# Fitting a minibinder to a bacterial DUF669 domain

How does a small protein hold on to a surface that mixes charged, polar and greasy side chains? This site on a bacterial DUF669 domain-containing protein has all three, spread over strands, loops and a helix. Covering the nonpolar parts releases water, but any polar group buried along with them needs a new partner.

The target sequence: MPKLDFSHIDDVQDFSPLPDGKYLCRVAEVEETRTHNDDEMWKLRFQVAEGPYLGRYIFDNMVFSDAAVKRVKLICSRLGLDVTGELDLLPQMLKNRVTRLTVETEEYEDDEGRSKRRNVVPYAGYENAGKAEKAPENLKEPSAF

The starting design, a 75-residue minibinder: GEEVVVDDGRADVVIVRVTSPAFEAEVLIELTPDRPRVYPMEPVPGITLRRVSRNTFVFKDENGKVIYRLRIRRR

Co-folded model of the target and the binder:
Amino acid sequence: MPKLDFSHIDDVQDFSPLPDGKYLCRVAEVEETRTHNDDEMWKLRFQVAEGPYLGRYIFDNMVFSDAAVKRVKLICSRLGLDVTGELDLLPQMLKNRVTRLTVETEEYEDDEGRSKRRNVVPYAGYENAGKAEKAPENLKEPSAF
Amino acid sequence: GEEVVVDDGRADVVIVRVTSPAFEAEVLIELTPDRPRVYPMEPVPGITLRRVSRNTFVFKDENGKVIYRLRIRRR
Repeated sequence: MPKLDFSHIDDVQDFSPLPDGKYLCRVAEVEETRTHNDDEMWKLRFQVAEGPYLGRYIFDNMVFSDAAVKRVKLICSRLGLDVTGELDLLPQMLKNRVTRLTVETEEYEDDEGRSKRRNVVPYAGYENAGKAEKAPENLKEPSAF
Repeated sequence: GEEVVVDDGRADVVIVRVTSPAFEAEVLIELTPDRPRVYPMEPVPGITLRRVSRNTFVFKDENGKVIYRLRIRRR
């Protein structure tokens, strides 16, 4: 019979969508990639920084195209960057910045008739956290991504 | 409803103006690999935008009635 010690084994995470609402979040990861037509795109992984959903992930994108650059400016500003002039933006400049995200849920049927439910961040769903430098108590990044 | 044809050889992100007797809106469309994302660029009073399939969205009035259908097709 195996002897088991669960004290260092994390619980299985529930990946159901977050309830609609606003969440204080930290940028946990920025992944640089490209769109199909070779525009630069950054995939942002946010982590909920307080409350009962501490550590849950929320995802959004920034696309560096003419059509999307207004949203890039909005996101950068709401993450506390100075957007009043030129900015040589690097992914590490976003990491660990905090914002209050508005989170909504979309639900639709895929091509196979299965119900899909996912969280989305609305176009202007970012709010400055102010000087919210207080780290959430006991926040640790999940070991699973 | 309308079908928006996006030429994927030209851009992955476009702004489309939706015009109908009931409302006007500009929507940002992002053609990411997993699914198109569509955002109204400003709130439209009394109107909600909802995805109904991978490539189809509806605008609903405050009673939940579909008043416009937006389908995204890549060329």

Nothing here is measured in a lab; all structures and binding outcomes are computational predictions. Each candidate adds mutations to the best design so far, called the parent.

At the outset, the binder's Asp12 meets the target loop around Asn37, and its Val13, Ile15 and Leu28 lie against the target helix at Ala67. Binder Tyr39 rests near target Tyr123, while binder Arg35, Arg37 and Arg51 pair with acidic target residues.

## The charged and polar edges

Problem: The claim is that D34V with R51K makes a better binder than the parent. Do you agree?

Solution: Disagree; it is predicted to bind far worse. In the parent, binder Arg51 forms a salt bridge with target Glu106 and packs against both that residue and Tyr108, while binder Asp34 only grazes target Arg118. The candidate has no reliable pose. Lysine keeps the charge but lacks arginine's flat guanidinium group, which may matter, though either mutation could be responsible.

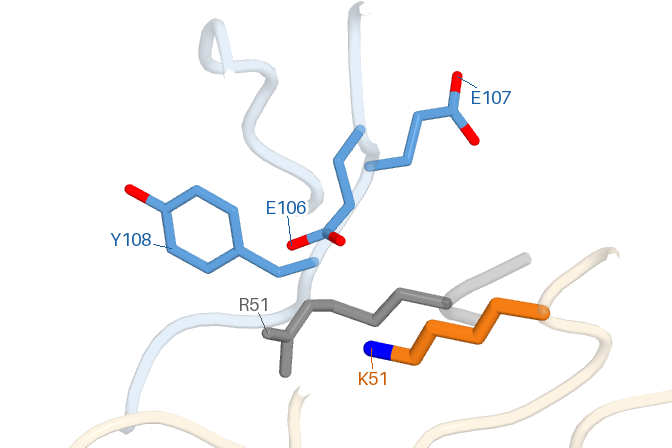
R51K beside target Glu106, Glu107 and Tyr108, with the old side chain gray, the new one orange and target residues blue. In every panel, a dashed line is a polar contact in that particular model; a bond that most other predictions lack is treated as absent in the text.

Problem: Would the candidate with D12N and E30K bind better or worse than the parent?

Solution: Far worse, by prediction. The parent's Asp12 hydrogen-bonds to target Thr35 and Asn37 and to the backbone of His36 and Asn37; its Glu30 just brushes target Val63. No dependable pose emerges for the candidate. Removing one negative charge and reversing another could each be costly, and this pairing cannot separate them.

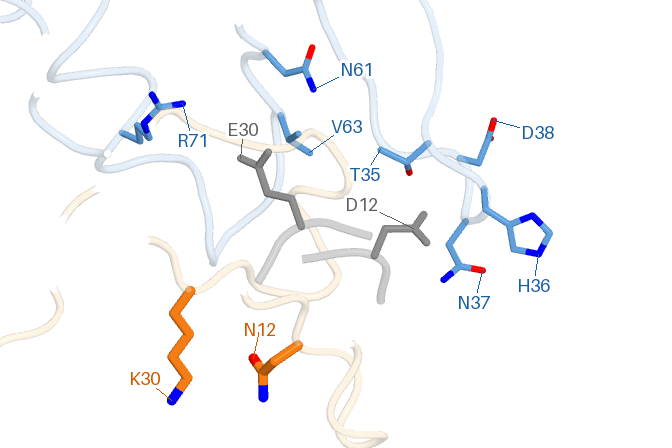
D12N and E30K laid onto the parent's pose, near target Thr35, His36, Asn37 and Val63.

Problem: Do A11T and I15M undermine what the parent does well?

Solution: No, predicted binding keeps pace. Binder position 11 skims target Asn37 as either alanine or threonine. On the binder's second strand, Met15 largely gives up the packing that Ile15 has with target Ala67, and binder Asp12 loses a hydrogen bond to target Asn37. Those contacts appear dispensable, but with no gain, the parent stays.

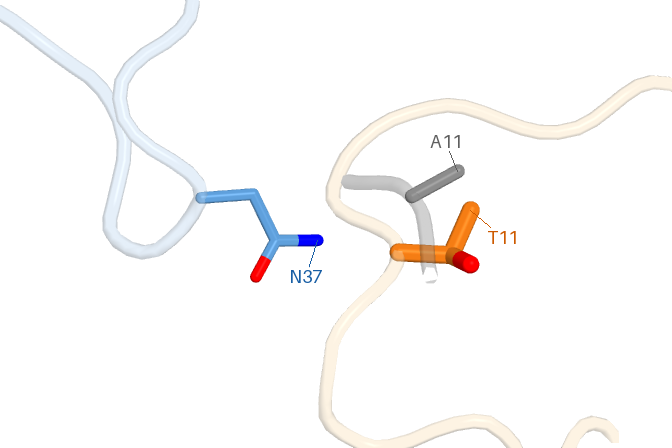
A11T next to target Asn37.

Problem: Is the R74K candidate worse at binding than the parent?

Solution: No, it is computed to be equivalent. Near the binder's C-terminus, arginine and lysine both make only glancing contact with target His36. There seems to be little to win or lose, and Arg74 remains.

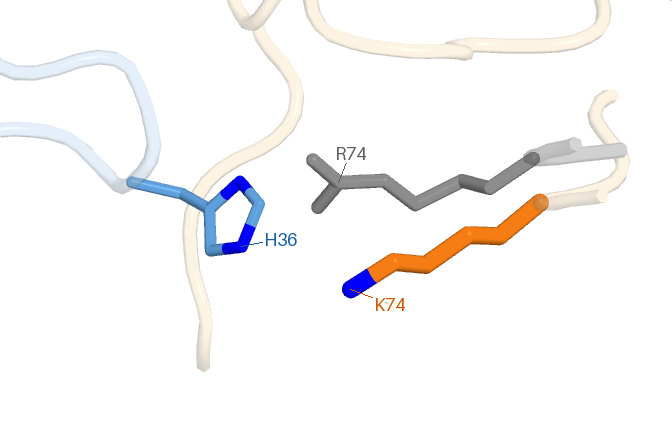
R74K next to target His36.

## The helix face and nearby loops

Problem: Can you tell me whether V13K compromises binding?

Solution: Yes, predicted binding is badly compromised. Val13, on the binder's second strand, nestles against target Val63, Ala67 and Ala68. With lysine, the binder finds no convincing pose. These nonpolar neighbours probably leave little room for a long side chain and offer nothing to offset its charge.

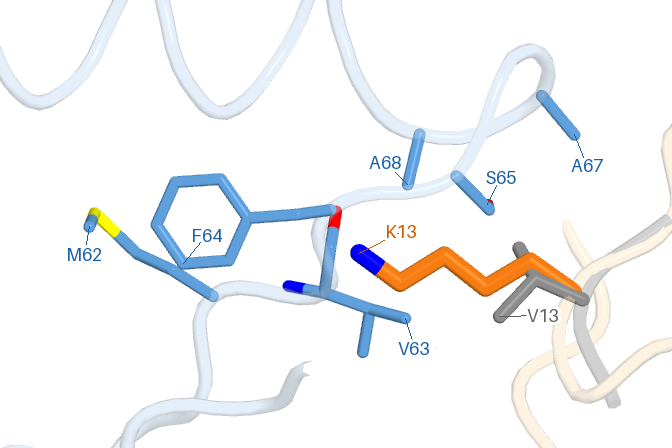
V13K laid onto the parent's pose, among target Val63, Ser65, Ala67 and Ala68.

Problem: Is complex formation favoured or disfavoured by D34E?

Solution: Neither; the modelled outcome is about the same. The binder's loop residue Asp34 hardly reaches target Arg118, and the longer glutamate makes no lasting contact at all. Opposite charges nearby do not guarantee a salt bridge. The parent keeps Asp34.

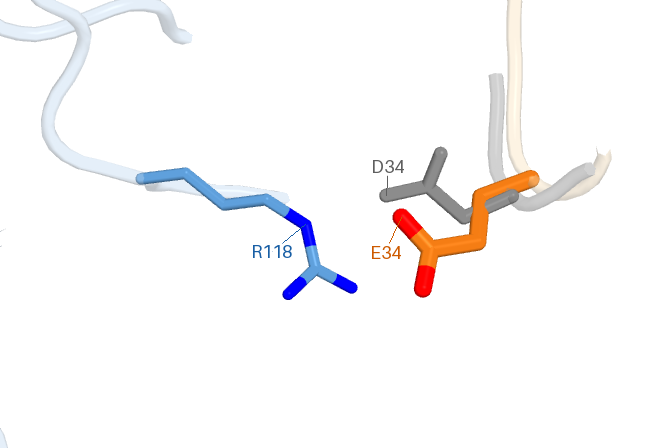
D34E near target Arg118.

Problem: Suppose someone claims that T32V beats the parent. Agree or disagree?

Solution: Agree, it is predicted to bind better. The binder's loop residue Thr32 only brushes target Met41 and Asn61, whereas Val32 packs against that methionine. Binder Val13 also gains contact with target Ser65. Valine has threonine's shape with a methyl in place of the hydroxyl, which likely suits a greasy neighbour. This candidate becomes the parent.

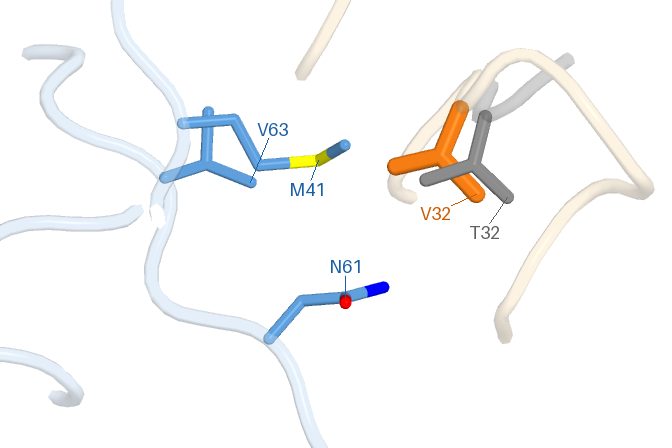
T32V with target Met41, Asn61 and Val63.

Problem: Would the candidate carrying P33G and Y39F bind the target better or worse than the parent?

Solution: Better than the parent, the prediction says, and both mutations carry forward. Binder Gly33 gives up proline's faint contact with target Arg34 and Met41. On the fourth strand, Phe39 keeps tyrosine's packing with target Arg71 and Tyr123, though not with Pro122.

Elsewhere, binder Val32 reaches target Thr35, and binder Arg35 hydrogen-bonds to target Tyr108. Against that, binder Asp12 loses hydrogen bonds to target Asn37 and the His36 backbone, binder Val13 leaves target Ser65, and binder Arg37 nears the like-charged target Arg71. A freer loop or a ring without a hydroxyl to bury could explain the gain.

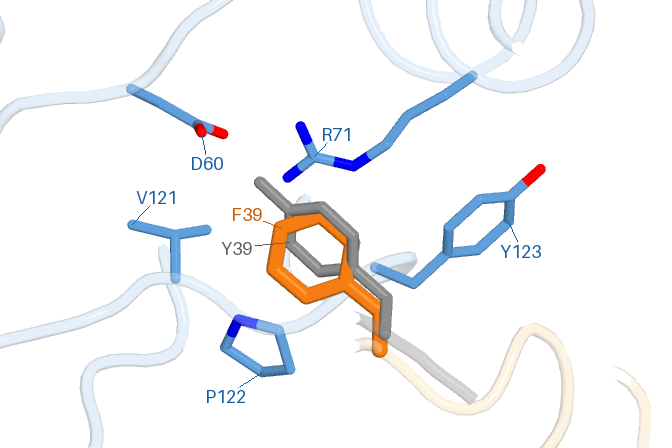
Y39F with target Arg71, Pro122 and Tyr123.

## The Asn37 loop and the adjoining patch

Problem: Does R10H undermine the parent's hold on the target?

Solution: No, it is expected to hold about as well. Binder Arg10 makes a backbone hydrogen bond with target Asn37, which His10 merely grazes. Binder Asp12 regains its bond to Asn37, while binder Arg35 loses its bond to target Tyr108. These shifts may roughly cancel, and the mutation is not kept.

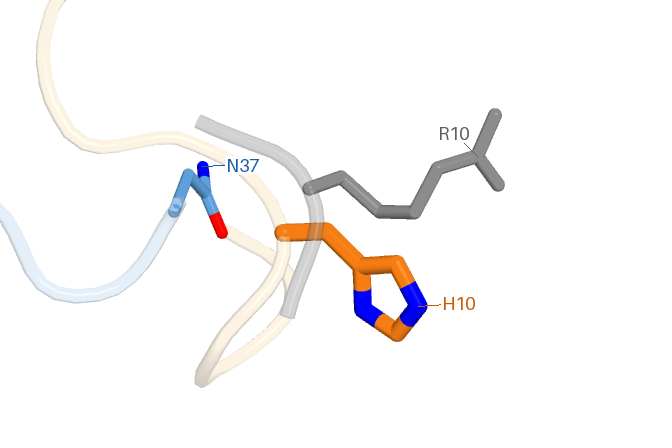
R10H beside target Asn37.

Problem: Is the candidate with D12E and V13I worse at binding than the parent?

Solution: Yes, it is predicted to be far worse. Binder Glu12 keeps aspartate's hydrogen bonds to target Thr35 and the Asn37 backbone, adds contact with His36, and avoids the like-charged Asp39. Binder Ile13 still packs on target Val63 and Ala67 but loses Ala68, while binder Phe39 picks up target Pro122. These modest changes do not, on their own, explain so large a drop.

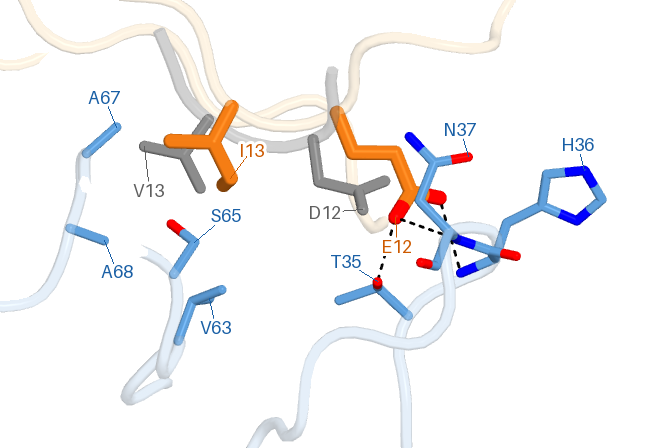
D12E and V13I with target Thr35, His36, Asn37, Val63, Ala67 and Ala68.

Problem: Tell me, does D12E alone compromise binding?

Solution: No, predicted binding is intact, though unimproved, so Asp12 stays. Glu12 makes the same loop contacts as in the previous candidate, and binder Leu28 and Phe39 gain packing with target Ala67 and Pro122, respectively. This points to V13I as the earlier liability, at least alongside Glu12. Even one extra carbon may crowd position 13.

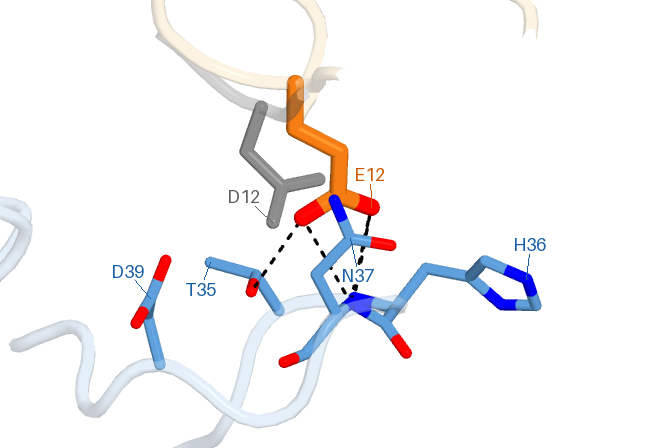
D12E with target Thr35, His36, Asn37 and Asp39.

Problem: Do V13R and V52I together favour or disfavour complex formation?

Solution: They strongly disfavour it in the prediction. The parent's Val13 sits against target Val63, Ala67 and Ala68, while its Val52 only skirts target Tyr108 and Glu109. The candidate has no trustworthy pose. Arginine is the likelier cause, since lysine and isoleucine also fare poorly at position 13, though V52I is not tested alone.

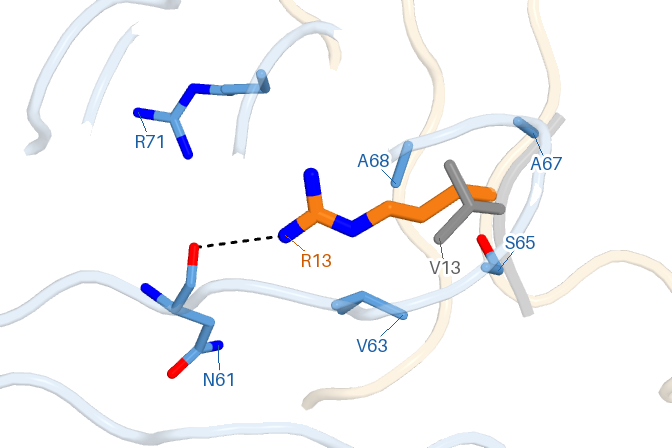
V13R among target Val63, Ala67, Ala68 and Arg71.

## Around Glu106 and Tyr108

Problem: The claim is that R51Y improves on the parent. Is it so?

Solution: No, it is computed to bind far worse. Arg51, on the binder's fifth strand, both pairs with target Glu106 and packs against Tyr108. With tyrosine, no reliable pose is found. A ring might pack here but cannot form the salt bridge. Given the earlier lysine candidate, arginine's shape and charge may both count.

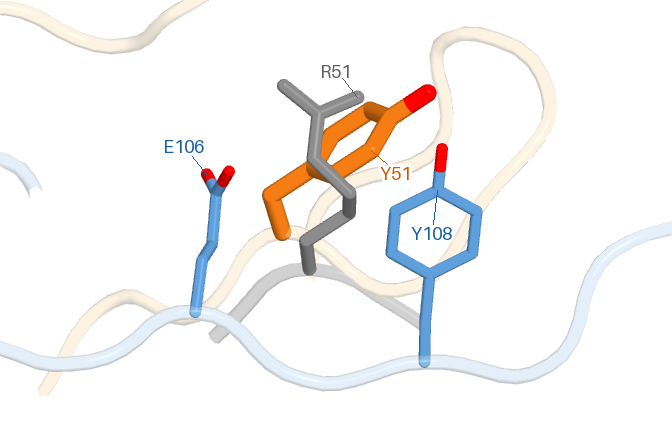
R51Y laid onto the parent's pose, beside target Glu106 and Tyr108.

Problem: Would G9N with R51V bind better or worse than the parent?

Solution: Predicted binding is much worse. Binder Asn9, like the glycine it replaces, scarcely meets target Asn37. Binder Val51 still touches target Glu106, but the salt bridge and Tyr108 packing are gone, as is binder Arg35's hydrogen bond to Tyr108. The short, neutral valine is the more plausible cause, although the mutations come together.

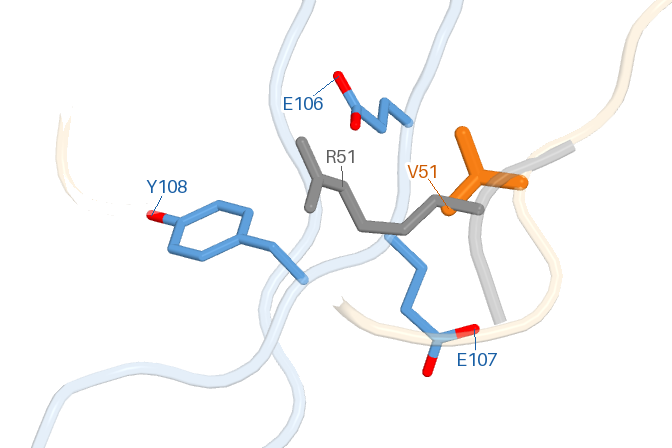
R51V with target Glu106, Glu107 and Tyr108.

Problem: Does G9Y undermine what the parent achieves?

Solution: No, it keeps level in the prediction and is not adopted. Binder Gly9 lightly touches target Asn37, and the bulky Tyr9 finds no stable contact. Binder Arg35 again loses its hydrogen bond to target Tyr108, which suggests that this bond is not what the previous candidate mainly lacks.

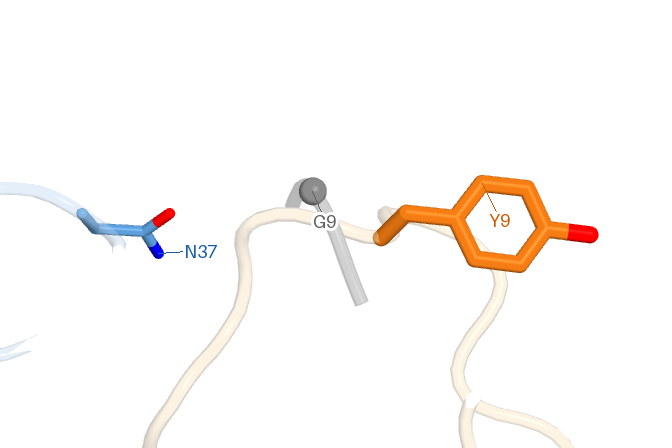
G9Y near target Asn37.

## Around Arg71 and Tyr123

Problem: Is the candidate with F39Y and P40A a worse binder than the parent?

Solution: Yes, it is expected to be far worse. The parent's Phe39 packs against target Arg71 and Tyr123, and its Pro40 grazes Tyr123. The candidate settles into no dependable pose. Tyrosine is compatible with a pose in the starting design, so the hydroxyl alone is an incomplete explanation; losing proline's backbone restraint may contribute.

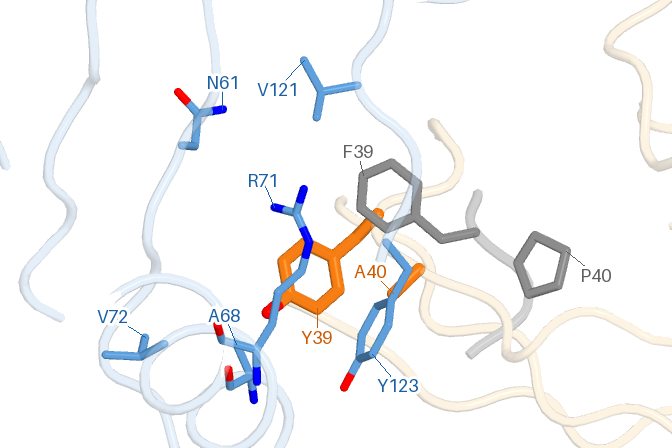
F39Y and P40A laid onto the parent's pose, near target Arg71, Val121 and Tyr123.

Problem: Can you tell me if L28I and R51F compromise binding?

Solution: Yes, severely, according to the prediction. The parent's Leu28 packs on target Tyr123, and its Arg51 engages target Glu106 and Tyr108, but the candidate yields no credible pose. Phenylalanine cannot pair with glutamate, and the result matches every other replacement of Arg51. The share owed to L28I is unknown.

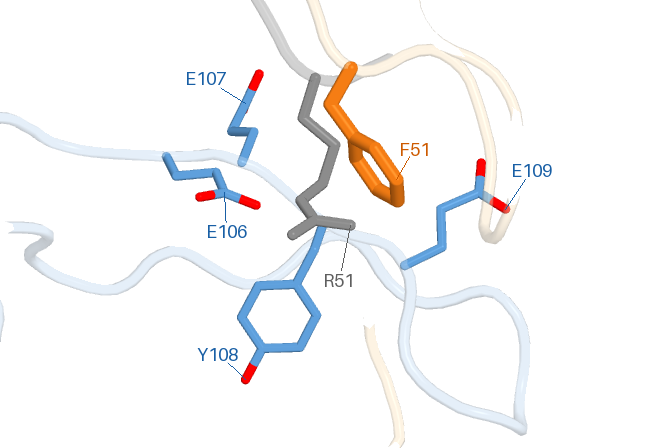
R51F with target Glu106, Tyr108 and Glu109.

Problem: Is complex formation favoured or disfavoured by V4L with L28Y?

Solution: Strongly favoured, as modelled, and this candidate becomes the parent. Binder position 4 makes no lasting target contact with either side chain. On the third strand, Leu28 packs only against target Tyr123, whereas Tyr28 spans Ala68, Arg71 and Tyr123.

Binder Glu30 also gains packing with target Asn61, and binder Val32 with target Val63. Binder Asp12 trades its hydrogen bond to the backbone of target Asn37 for one to the side chain. Binder Ile15 and Phe39 let go of target Ala67 and Arg71, respectively. The broad ring plausibly fills space between the target's helix and loop, though V4L could help through the binder's own fold.

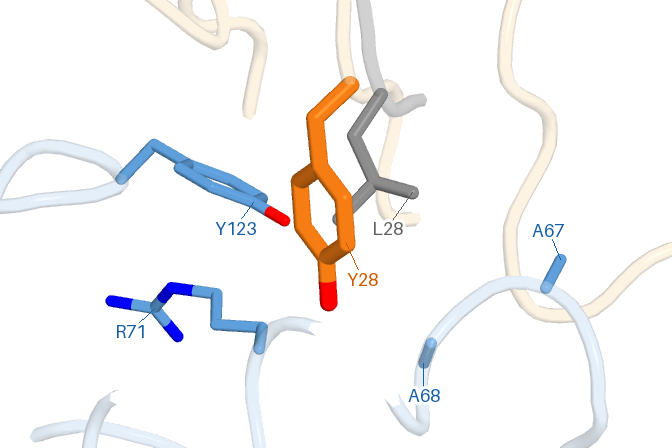
L28Y with target Ala67, Ala68, Arg71 and Tyr123.

Problem: The claim is that Y28V with F39Y outdoes the parent. Agree or disagree?

Solution: Disagree; it is predicted to bind far worse. Binder Val28 keeps target Tyr123 but loses Ala68 and Arg71. Where binder Phe39 lies along target Val120, Val121, Pro122 and Tyr123, Tyr39 retains only the proline and tyrosine. Binder Glu30 also loses its hydrogen bond to target Asn61 and its packing with Asn61 and Val63. Reduced coverage likely explains the drop, but the blame cannot be divided.

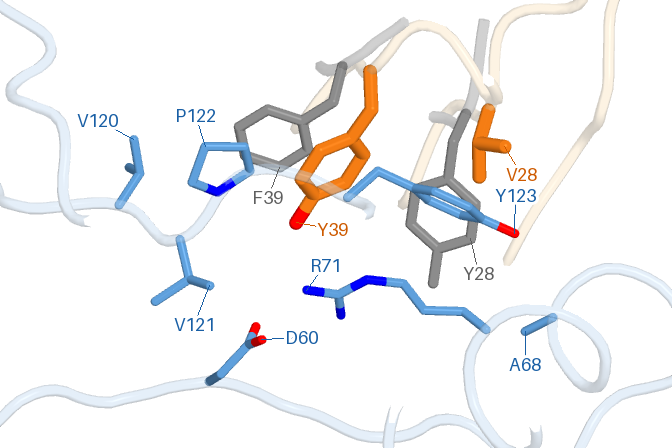
Y28V and F39Y with target Ala68, Arg71, Val120, Val121, Pro122 and Tyr123.

## The whole interface

The best design carries V4L, L28Y, T32V, P33G and Y39F. It is predicted to bind far better than the starting design, with a confidently modelled interface.

Its sequence: GEELVVDDGRADVVIVRVTSPAFEAEVYIELVGDRPRVFPMEPVPGITLRRVSRNTFVFKDENGKVIYRLRIRRR

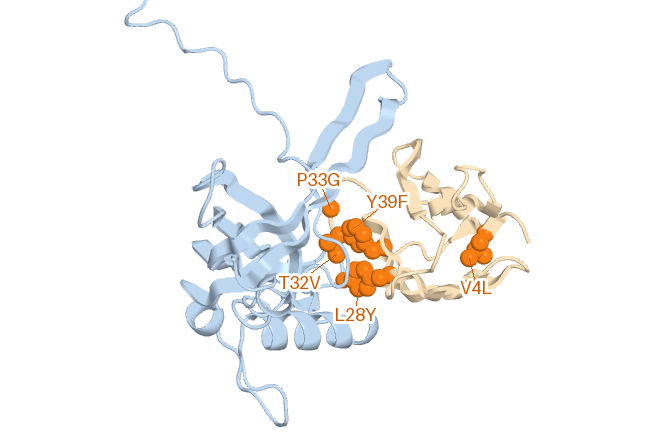
The final complex, with the target pale blue, the binder pale orange and side chains that differ from the start as orange spheres.

The predictions favour a closely fitted, largely nonpolar centre. Binder position 13 wants a small valine against target Val63, Ala67 and Ala68, and position 32 does better with valine than threonine beside target Met41. Tyrosine at binder position 28 and phenylalanine at 39 cover the region around target Tyr123, although each arrives with a companion mutation.

Around that centre, they favour matched polar partners. Binder Arg51 has the strongest support, pairing with target Glu106 while lying against Tyr108. Either acidic side chain serves at binder position 12, hydrogen-bonding to the target's Thr35 to Asn37 loop. In the final model, binder Arg35, Arg37 and Asp34 form salt bridges with target Glu106, Asp60 and Arg118, respectively, and binder Glu30 hydrogen-bonds to target Asn61, though the individual worth of these contacts is unsettled.

The changes tried at binder positions 9, 10, 11, 15 and 74 make little predicted difference. What the predictions warn against is enlarging or charging position 13, replacing Arg51, and giving up the broad aromatic coverage of positions 28 and 39.